Reshaping an antibody against the small subunit of molybdopterin converting factor

The target was the small subunit of molybdopterin converting factor from Pedobacter, or possibly one domain of it. The antibody's site spanned several strands, part of a helix and nearby loops, including the C-terminal tail.

Target sequence: MEIELITFGKIVDFLPAQKIMLEDIPDTDGLKLYLEKSYPQLKTMKYKLALDQQMVQSNAQLKNNARIAIMPPFSGG

Starting antibody Fv: VH: QVQLVQSGAEVKKPGASVKVSCKAFGYTFTDYLIHWVRQAPGQGLEWVGWIHPLTGITNYAQKFQGRVTMTRDTSISTAYMELSRLRSDDTAVYYCARGDPRGITMDIWGQGTMVTVSS VL: DIQMTQSPSSVSASVGDRVTIACRASESDEDNLNWYQQRPGKAPQLLIYAASNLQSGVPSRFSGSGSGTDFTLTINSLQPEDFATYYCQQHDFLLWTFGGGTKLEIK

Structure prediction before any mutation:
């Protein structure tokens, strides 16, 4: 499946916005593992995901053309 | 120099649609968000939404969900905002603004496009 | 959703005065607050980002401060060109909210 990825803050410096093709990754837990393997800098920082404009609170299913935002926590947090 | 140039004023009747354009100059169009912000006469600023030009991803204020569509044509560095089912209270100046996803600002603004909705 | 309260809605002051404008967010720990100036008939312009950083080209008489829920914009030694409306703005990367504005009138 193809997903659309957008990034914010310092994450932009190492993980630019892009479309990616996923194989055998059906949910956001799998996506986190894939992204942390591909971009190890995510393992050492706090970040949040949003799926189709909603913050990901628990494992959620991915669909083709899903929109994923990756963002740091708010400054001052 | 970096600038955003918007299309000219529009006069529409209630129930019609309007499409405003915003052409970017002097920077890499696909590196920055384009926000749309409106301002009714004598009123404050109201955020409408943004588009990410590289991916086409959009995010709209809830008030405009279902009535606004933001698109772009990267070959001519141009963003568009279309607002449908116009009402008289949609009369406003509509601005586009560049948003740096790193800097989290609206640092460059277009000149504004007046949209007047009257019967 | 973060709601922004901006005060006062208008203020009159003389050239040379110090003016302070307040912005309050409904939720704490927001350093992602920006300030914009809008002169009559013109598009807004960014003044301050991340609560306290001056945008390039902005005169040093402008300053921003605050954290959490309470933020201020200060103009030292008010000039005639500072006659404008000032907006605070907050965001969570995805959603963006402007304050109601403060109109600064020069006596």
């Amino acid at each position: 499946m193809e997903i659309e990825l957008i990034t914010f803050g310092k994450i932009v410096d190492f993980l630019p916005a892009q479309k990616i093709m996923l194989e055998d990754i059906p949910d956001t837990d799998g996506l986190k593992l894939y992204l942390e393997k591909s971009y190890p800098q995510l393992k050492t920082m706090k970040y949040k995901l949003a799926l189709d404009q909603q913050m990901v609170q628990s494992n959620a299913q991915l669909k083709n053309n899903a929109r994923i935002a990756i963002m740091p926590p708010f400054s001052g947090g | 120099q970096v600038q955003l140039v918007q299309s000219g004023a529009e006069v529409k009747k209630p129930g019609a649609s309007v499409k405003v354009s915003c052409k970017a100059f002097g920077y890499t169009f696909t590196d920055y968000l384009i926000h749309w912000v409106r301002q009714a006469p004598g009123q404050g600023l109201e955020w409408v939404g943004w588009i990410h030009p590289l991916t086409g991803i959009t995010n709209y204020a809830q008030k405009f969900q279902g009535r606004v569509t933001m698109t772009r044509d990267t070959s001519i560095s141009t963003a568009y905002m279309e607002l449908s089912r116009l009402r008289s209270d949609d009369t406003a100046v509509y601005y586009c603004a560049r948003g740096d996803p790193r800097g989290i600002t609206m640092d460059i603004w277009g000149q504004g496009t007046m949209v007047t909705v009257s019967s | 959703d973060i709601q922004m309260t901006q005060s006062p809605s208008s203020v009159s002051a003389s050239v040379g005065d110090r003016v302070t404008i307040a912005c309050r967010a409904s939720e704490s720990d927001e350093d992602n607050l920006n300030w914009y100036q809008q002169r009559p008939g013109k598009a807004p312009q960014l003044l301050i980002y991340a609560a306290s950083n001056l945008q390039s080209g902005v005169p040093s008489r402008f300053s921003g401060s605050g954290s959490g829920t309470d933020f201020t914009l200060t103009i030292n030694s008010l000039q005639p060109e500072d006659f404008a409306t000032y907006y605070c703005q907050q965001h969570d990367f995805l959603l963006w909210t402007f304050g109601g504005g403060t109109k600064l009138e020069i006596k």

Antibody residues carry the prefix H: for the heavy chain or L: for the light chain, and unprefixed residues belong to the target. Numbering runs sequentially along each chain and follows no antibody scheme. All structures and effects on binding were computed, and none was tested by experiment. Each round applied substitutions to the reference, the best design up to that point.

Round 1 combined H:Thr55 to Arg with L:Phe93 to Leu, and calculations indicated that the pair strongly disfavored complex formation. In the starting design, H:Thr55 rested against Ala17, while the L:Phe93 ring in CDR-L3 lay among Phe8, Met71, Pro72 and Phe74. Leucine may have filled that hydrophobic patch less well, but the variant could not be placed reliably on the target. The starting design remained the reference.

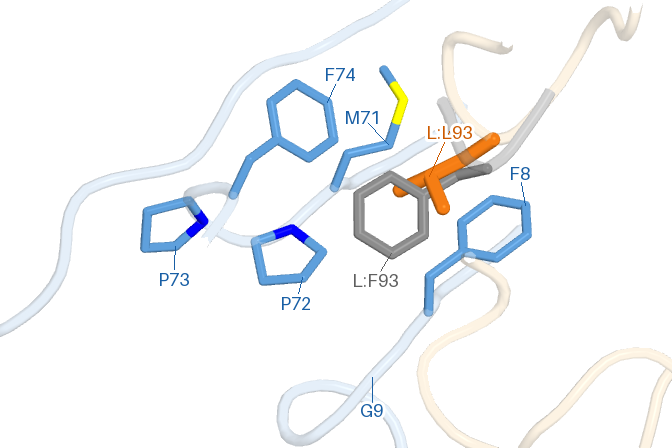
L:Phe93 to Leu, with the old side chain in gray, the new one in orange, and target residues including Phe8, Met71, Pro72 and Phe74 in blue. Throughout, dashed lines are the polar contacts of just the one model drawn; the text goes by what most predictions agree on, which may be fewer bonds.

Under round 2's H:Ile57 to Gly, H:Arg102 to Lys and L:Asp31 to Glu, predicted affinity moved sharply upward. Glycine gave up the isoleucine's packing against Glu4 and Ile6, but nearby H:Leu54 gained Ala17 and H:Thr55 gained Glu4, as though CDR-H2 had room to settle. H:Leu33 also reached Phe8. H:Lys102 kept the salt bridge to Asp13, shifted its packing from Val12 to Gly9, and took over H:Pro101's backbone hydrogen bond with Gly9. L:Glu31 made no lasting contact. This design became the reference.

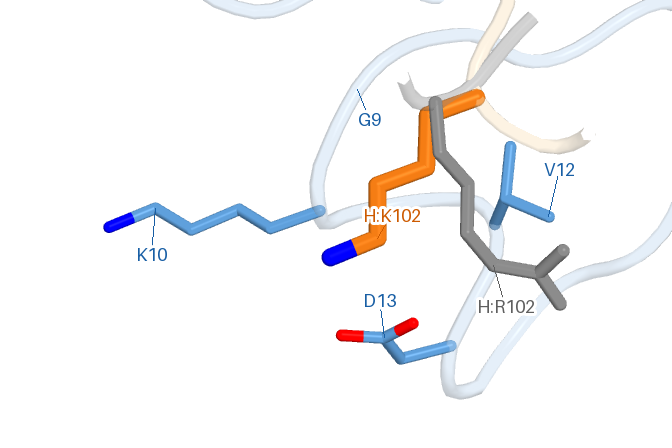
H:Arg102 to Lys, beside Gly9, Lys10, Val12 and Asp13.

With H:Gly56 to Gln, H:Asn59 to Leu and L:Ser28 to Leu in place for round 3, predicted binding fell steeply. H:Gln56 only skimmed the target. H:Leu59 still met Gln53, but offered a nonpolar surface to a polar amide. The backbone hydrogen bond from L:Ser28 to Ser75 vanished, as did H:Trp50's contact with Phe8. Any of these could have contributed, and the reference stood.

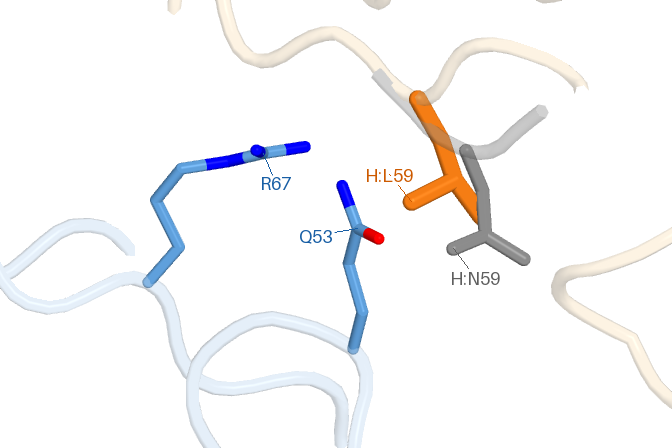
H:Asn59 to Leu, near Gln53 and Arg67.

In round 4, the computed verdict on H:Pro101 to Leu and L:Asn32 to Ser was reduced binding. The proline had only grazed Val12, whereas leucine reached Phe8 and bonded to the Gly9 backbone. However, H:Leu33 lost Phe8 and H:Lys102 lost Gly9, so the new contacts seemed to displace existing ones. L:Ser32, like the asparagine, just brushed Phe74. Neither substitution was kept.

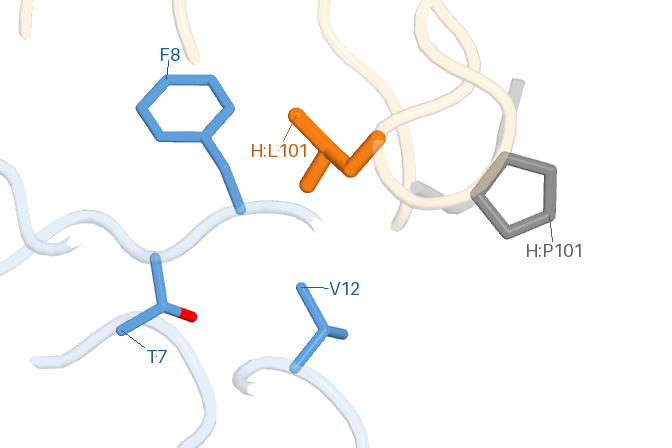
H:Pro101 to Leu near Thr7, Phe8 and Val12, with the old binder overlaid on the new pose.

For round 5, calculations indicated that L:His91 to Ile with L:Leu94 to Ile strongly disfavored complex formation. L:Ile91 and L:Asn32 gained packing against Phe74, but L:Ile94 held only Met71, where leucine had also reached Phe8. Isoleucine branches closer to the backbone, so it may have fitted differently despite similar hydrophobicity. The pair was discarded.

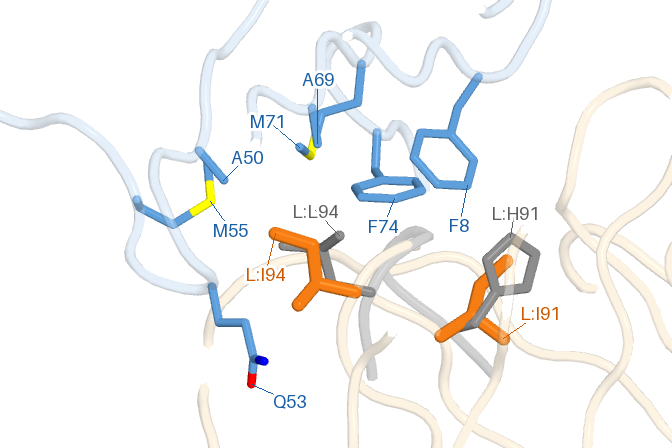
L:Leu94 to Ile and L:His91 to Ile, with Phe8, Met71 and Phe74.

Under L:Phe93 to Val and L:Leu94 to Ile in round 6, predicted affinity moved far downward. The original residues had together covered Phe8, Met71 and Pro72. Adjacent beta-branched side chains may have lacked the reach to do so, although no dependable bound arrangement emerged to confirm this. The reference was unchanged.

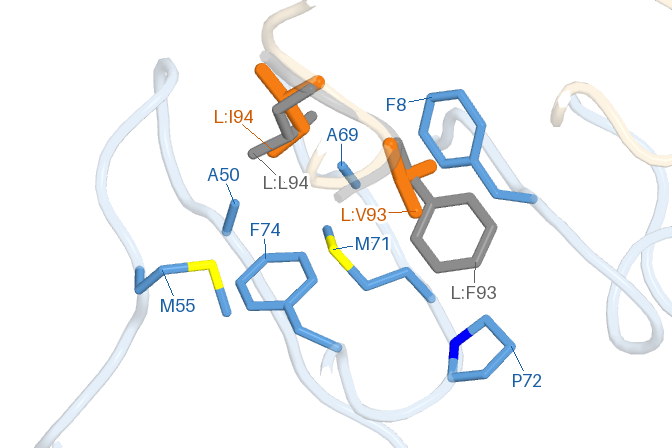
L:Phe93 to Val and L:Leu94 to Ile, with Phe8, Met71, Pro72 and Phe74.

With round 7's L:Ser28 to Asp and L:Phe93 to Tyr in place, predicted binding stayed about level. L:Asp28 retained the backbone hydrogen bond to Ser75 and added further bonding and packing there. L:Tyr93 preserved the ring's contacts and added Phe74. The patch apparently tolerated a similar aromatic ring, but the extra contacts brought no clear benefit, and neither substitution was adopted.

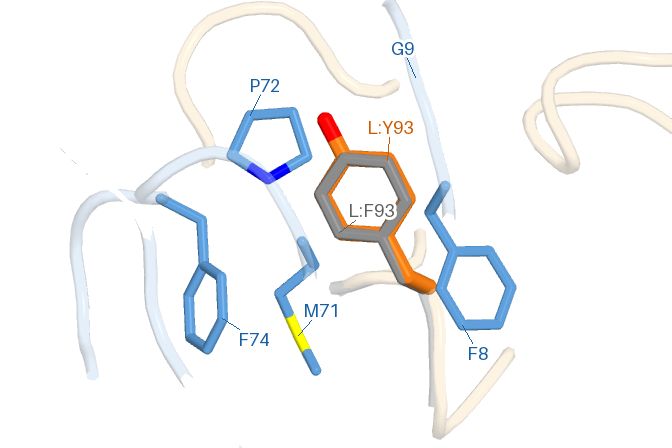
L:Phe93 to Tyr, among Phe8, Met71, Pro72 and Phe74.

The computed verdict on round 8's H:Gly57 to Ile, H:Thr58 to Val and H:Gly103 to Arg was essentially unchanged binding. The restored isoleucine lay against Glu4, Ile6 and Arg67. H:Val58 kept the threonine's backbone hydrogen bond to Gln53, and H:Arg103 found no stable partner. The Gly9 backbone bond returned from H:Lys102 to H:Pro101, while L:Asp29 lost Phe74. Gains and losses may have balanced, and the reference stayed.

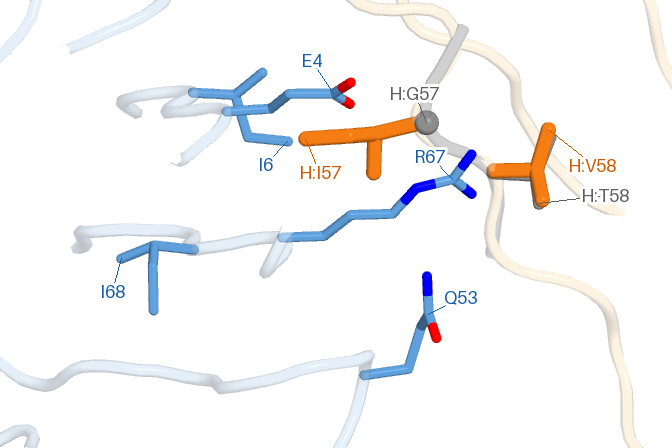
H:Gly57 to Ile and H:Thr58 to Val, near Glu4, Ile6, Gln53 and Arg67.

In round 9, calculations indicated that H:Thr58 to Lys with L:Phe93 to Met heavily disfavored complex formation. H:Lys58 lost the backbone bond to Gln53 and brought a positive charge near Arg67. L:Met93 still touched Phe8, Met71 and Pro72, though a flexible chain may have been a poor substitute for a rigid ring. Either change could have been responsible, and both were dropped.

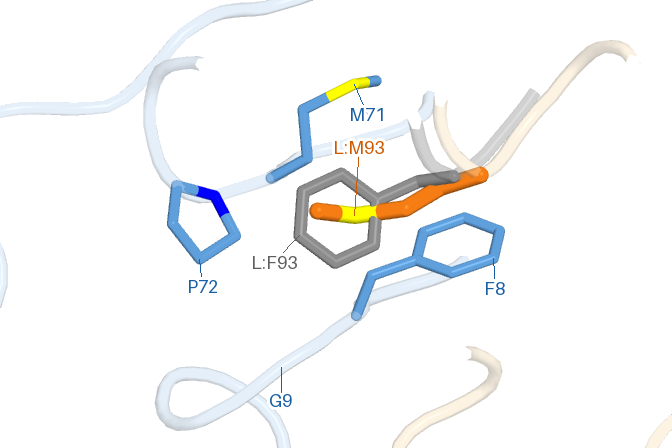
L:Phe93 to Met, beside Phe8, Gly9, Met71 and Pro72.

Under H:Thr58 to Val and H:Gly103 to Arg in round 10, predicted affinity moved upward. Valine preserved the Gln53 backbone bond, which needs no side-chain hydroxyl. Arginine made no persistent contact where glycine had grazed Phe8, so any benefit from it was probably indirect. Nearby, H:Ile104 gained Phe8, and H:Pro101 gained Val12 and the Gly9 bond, while H:Trp50 released Phe8 and H:Lys102 released Gly9. This design became the reference. It differed from the round 8 variant only in having H:Gly57, suggesting that glycine suited this setting better than isoleucine despite touching less.

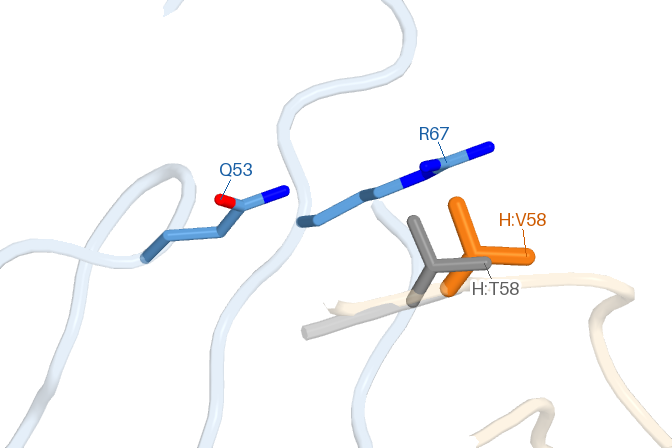
H:Thr58 to Val, near Gln53 and Arg67.

With H:Pro101 to Leu and L:Glu30 to Asp in place for round 11, predicted binding fell. Leucine kept the Gly9 bond but exchanged Val12 for Phe8, and H:Leu33 again lost Phe8. As in round 4, the leucines appeared to compete for the same target ring. L:Asp30 remained at the fringe, near Phe74 and Ser75. The reference held.

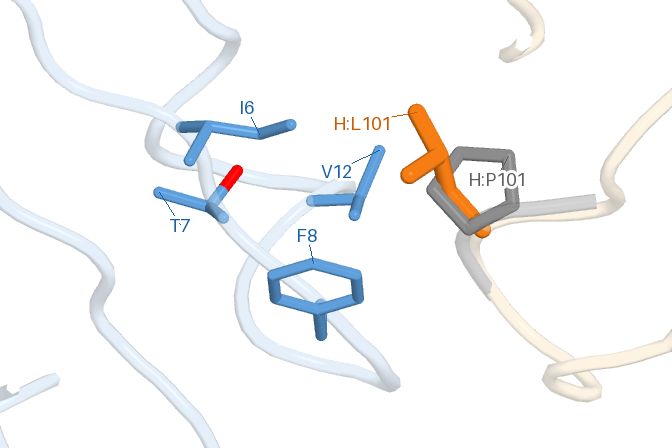
H:Pro101 to Leu, with Ile6, Thr7, Phe8 and Val12.

In round 12, the computed verdict on H:Trp50 to Leu and L:Glu30 to Gln was greatly reduced binding. The broad tryptophan ring had covered Ile6, which the smaller leucine no longer held, and H:Ile104 lost Phe8. L:Gln30 surrendered only a faint touch on Ser75, making lost hydrophobic packing the likelier cause. Both were rejected.

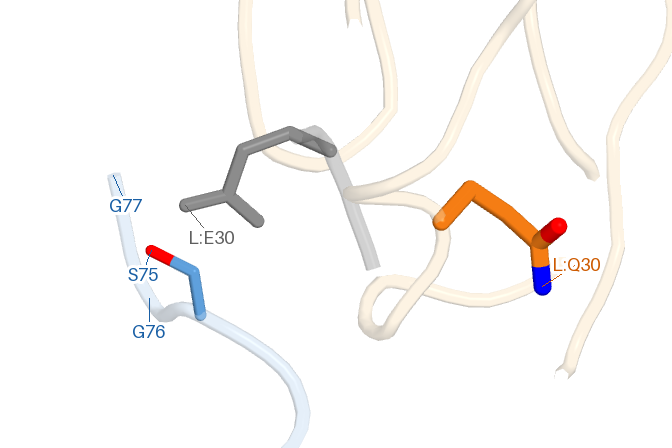
L:Glu30 to Gln, near Ser75, Gly76 and Gly77.

For round 13, calculations indicated that H:Val58 to Thr, H:Pro101 to Leu and L:Leu94 to Ile together disfavored complex formation. Threonine bonded to Arg67 in place of Gln53, and L:Ile94 added Ala50 to its contacts with Gln53 and Met71. Yet H:Leu101 once more gained Phe8 as H:Leu33 lost it, and H:Thr55 left Glu4. Those losses may have outweighed the additions, and nothing was carried forward.

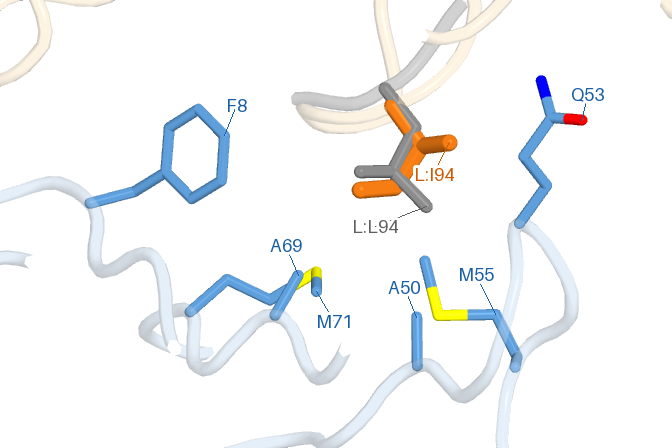
L:Leu94 to Ile, among Phe8, Ala50, Gln53 and Met71.

Under round 14's H:Lys102 to Arg and L:Asn32 to Ser, predicted affinity hardly moved. Arginine traded packing against Val12 for Gly9, Lys10 and Asp13 while keeping the salt bridge, and L:Ser32 stayed peripheral. Either positive side chain seemed adequate opposite Asp13, hinting that lysine was not the main source of round 2's gain. The reference was retained.

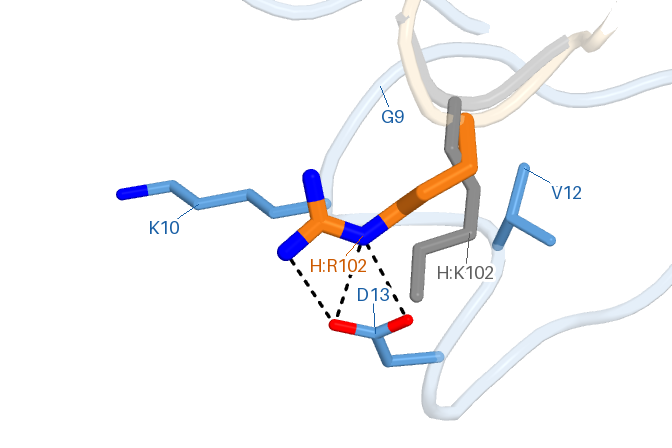
H:Lys102 to Arg, beside Gly9, Lys10, Val12 and Asp13.

With L:Glu30 to Ser and L:Phe93 to Trp in place for round 15, predicted binding declined. Tryptophan kept the phenylalanine's partners, added Gly9 and hydrogen-bonded to the Pro72 backbone, while serine lost only a glancing contact with Ser75. These contacts did not explain the result, though the larger ring or the missing charge might have carried a cost. Neither was kept.

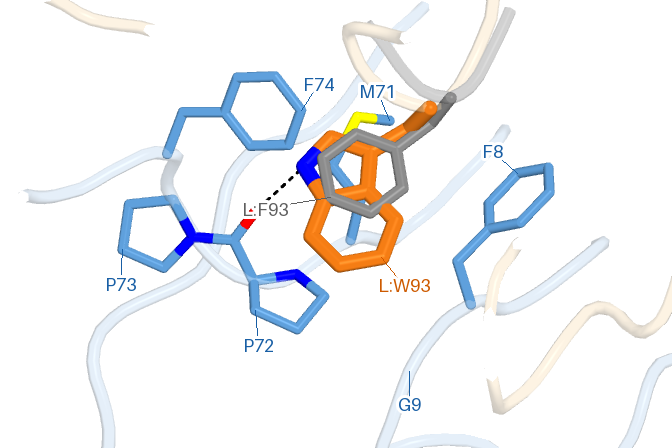
L:Phe93 to Trp, among Phe8, Gly9, Met71, Pro72 and Phe74.

The computed verdict on H:Thr55 to Tyr and L:Phe93 to Leu in round 16 was much weaker binding. Tyrosine lay against Gln18 and Lys19 instead of Glu4, and H:Val58 lost its bond to Gln53. L:Leu93 retained Phe8, Met71 and Phe74 but missed Pro72. Both loops may therefore have suffered, and the reference stood.

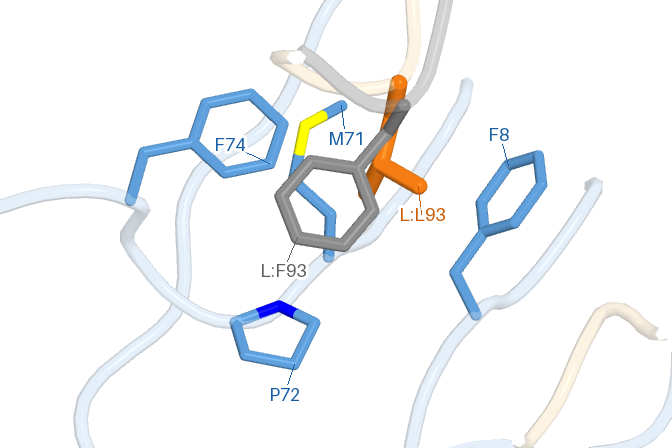
L:Phe93 to Leu, with Phe8, Met71, Pro72 and Phe74.

In round 17, calculations indicated that H:Thr55 to Asn with L:Phe93 to Leu strongly disfavored complex formation. Asparagine preserved the Glu4 contact and added a backbone hydrogen bond to Arg67, but L:Leu93 again missed Pro72, and L:Leu94 lost Met71. Large setbacks with arginine, tyrosine and asparagine replacing H:Thr55 pointed toward the shared L:Leu93, without isolating it. The pair was set aside.

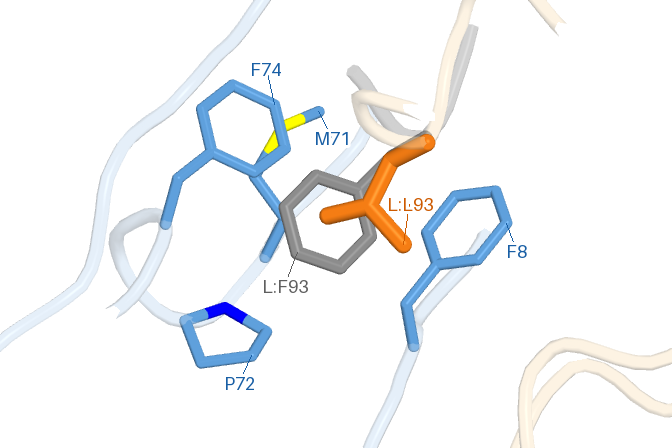
L:Phe93 to Leu, beside Phe8, Met71, Pro72 and Phe74.

Under H:Leu33 to Trp and L:Glu30 to Asp in round 18, predicted affinity moved sharply downward. Tryptophan still met Phe8, but H:Ile104 lost that residue, perhaps crowded out by the bulkier ring. L:Asp30 brushed Phe74 instead of Ser75, and L:Asp92 lost its contact with Phe74. The reference did not change.

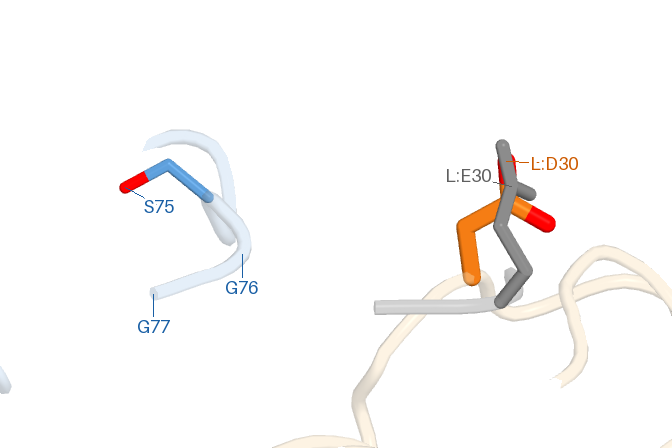
L:Glu30 to Asp, near Ser75, Gly76 and Gly77.

The best design overall came from round 10 and carried H:Ile57 to Gly, H:Thr58 to Val, H:Arg102 to Lys, H:Gly103 to Arg and L:Asp31 to Glu. It was predicted to bind far better than the starting antibody, with moderate confidence in its modeled interface.

Final antibody Fv: VH: QVQLVQSGAEVKKPGASVKVSCKAFGYTFTDYLIHWVRQAPGQGLEWVGWIHPLTGGVNYAQKFQGRVTMTRDTSISTAYMELSRLRSDDTAVYYCARGDPKRITMDIWGQGTMVTVSS VL: DIQMTQSPSSVSASVGDRVTIACRASESDEENLNWYQQRPGKAPQLLIYAASNLQSGVPSRFSGSGSGTDFTLTINSLQPEDFATYYCQQHDFLLWTFGGGTKLEIK

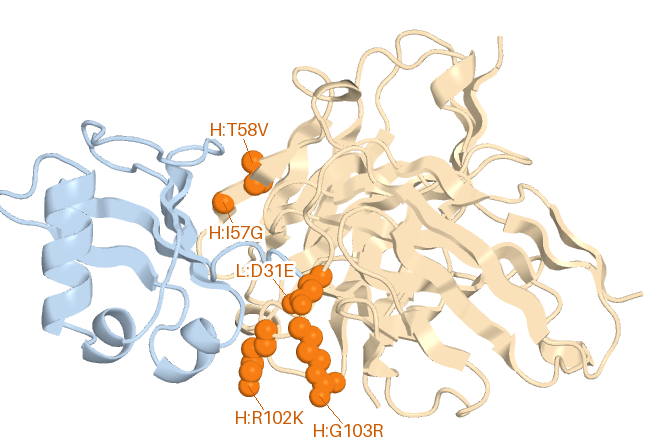
The whole final complex, with the target in pale blue, the binder in pale orange and side chains that differ from the start as orange spheres.

Taken together, the predictions favored a well-fitted hydrophobic cover for Phe8, Met71, Pro72 and Phe74. L:Phe93 spanned that patch, with tyrosine apparently tolerated, while H:Leu33 and H:Ile104 shared Phe8 and L:Leu94 met Met71. The rings of H:Trp50 and H:His52 covered Ile6. Around this core, the favored features were a positive side chain such as H:Lys102 opposite Asp13, and backbone hydrogen bonds from H:Pro101 to Gly9 and from H:Val58 to Gln53. The small H:Gly57 and the pairing of H:Val58 with H:Arg103 seemed to help indirectly, by repositioning their neighbors.

The predictions disfavored designs with an aliphatic residue, methionine or tryptophan replacing L:Phe93, isoleucine replacing L:Leu94, leucine replacing H:Trp50, or extra bulk near Phe8 at H:Leu33 or H:Pro101. Designs replacing L:Glu30 also fared worse, although all these cautions came from substitutions made in combination. In these models, preserving the fit around Phe8 was a better guide than simply adding contacts.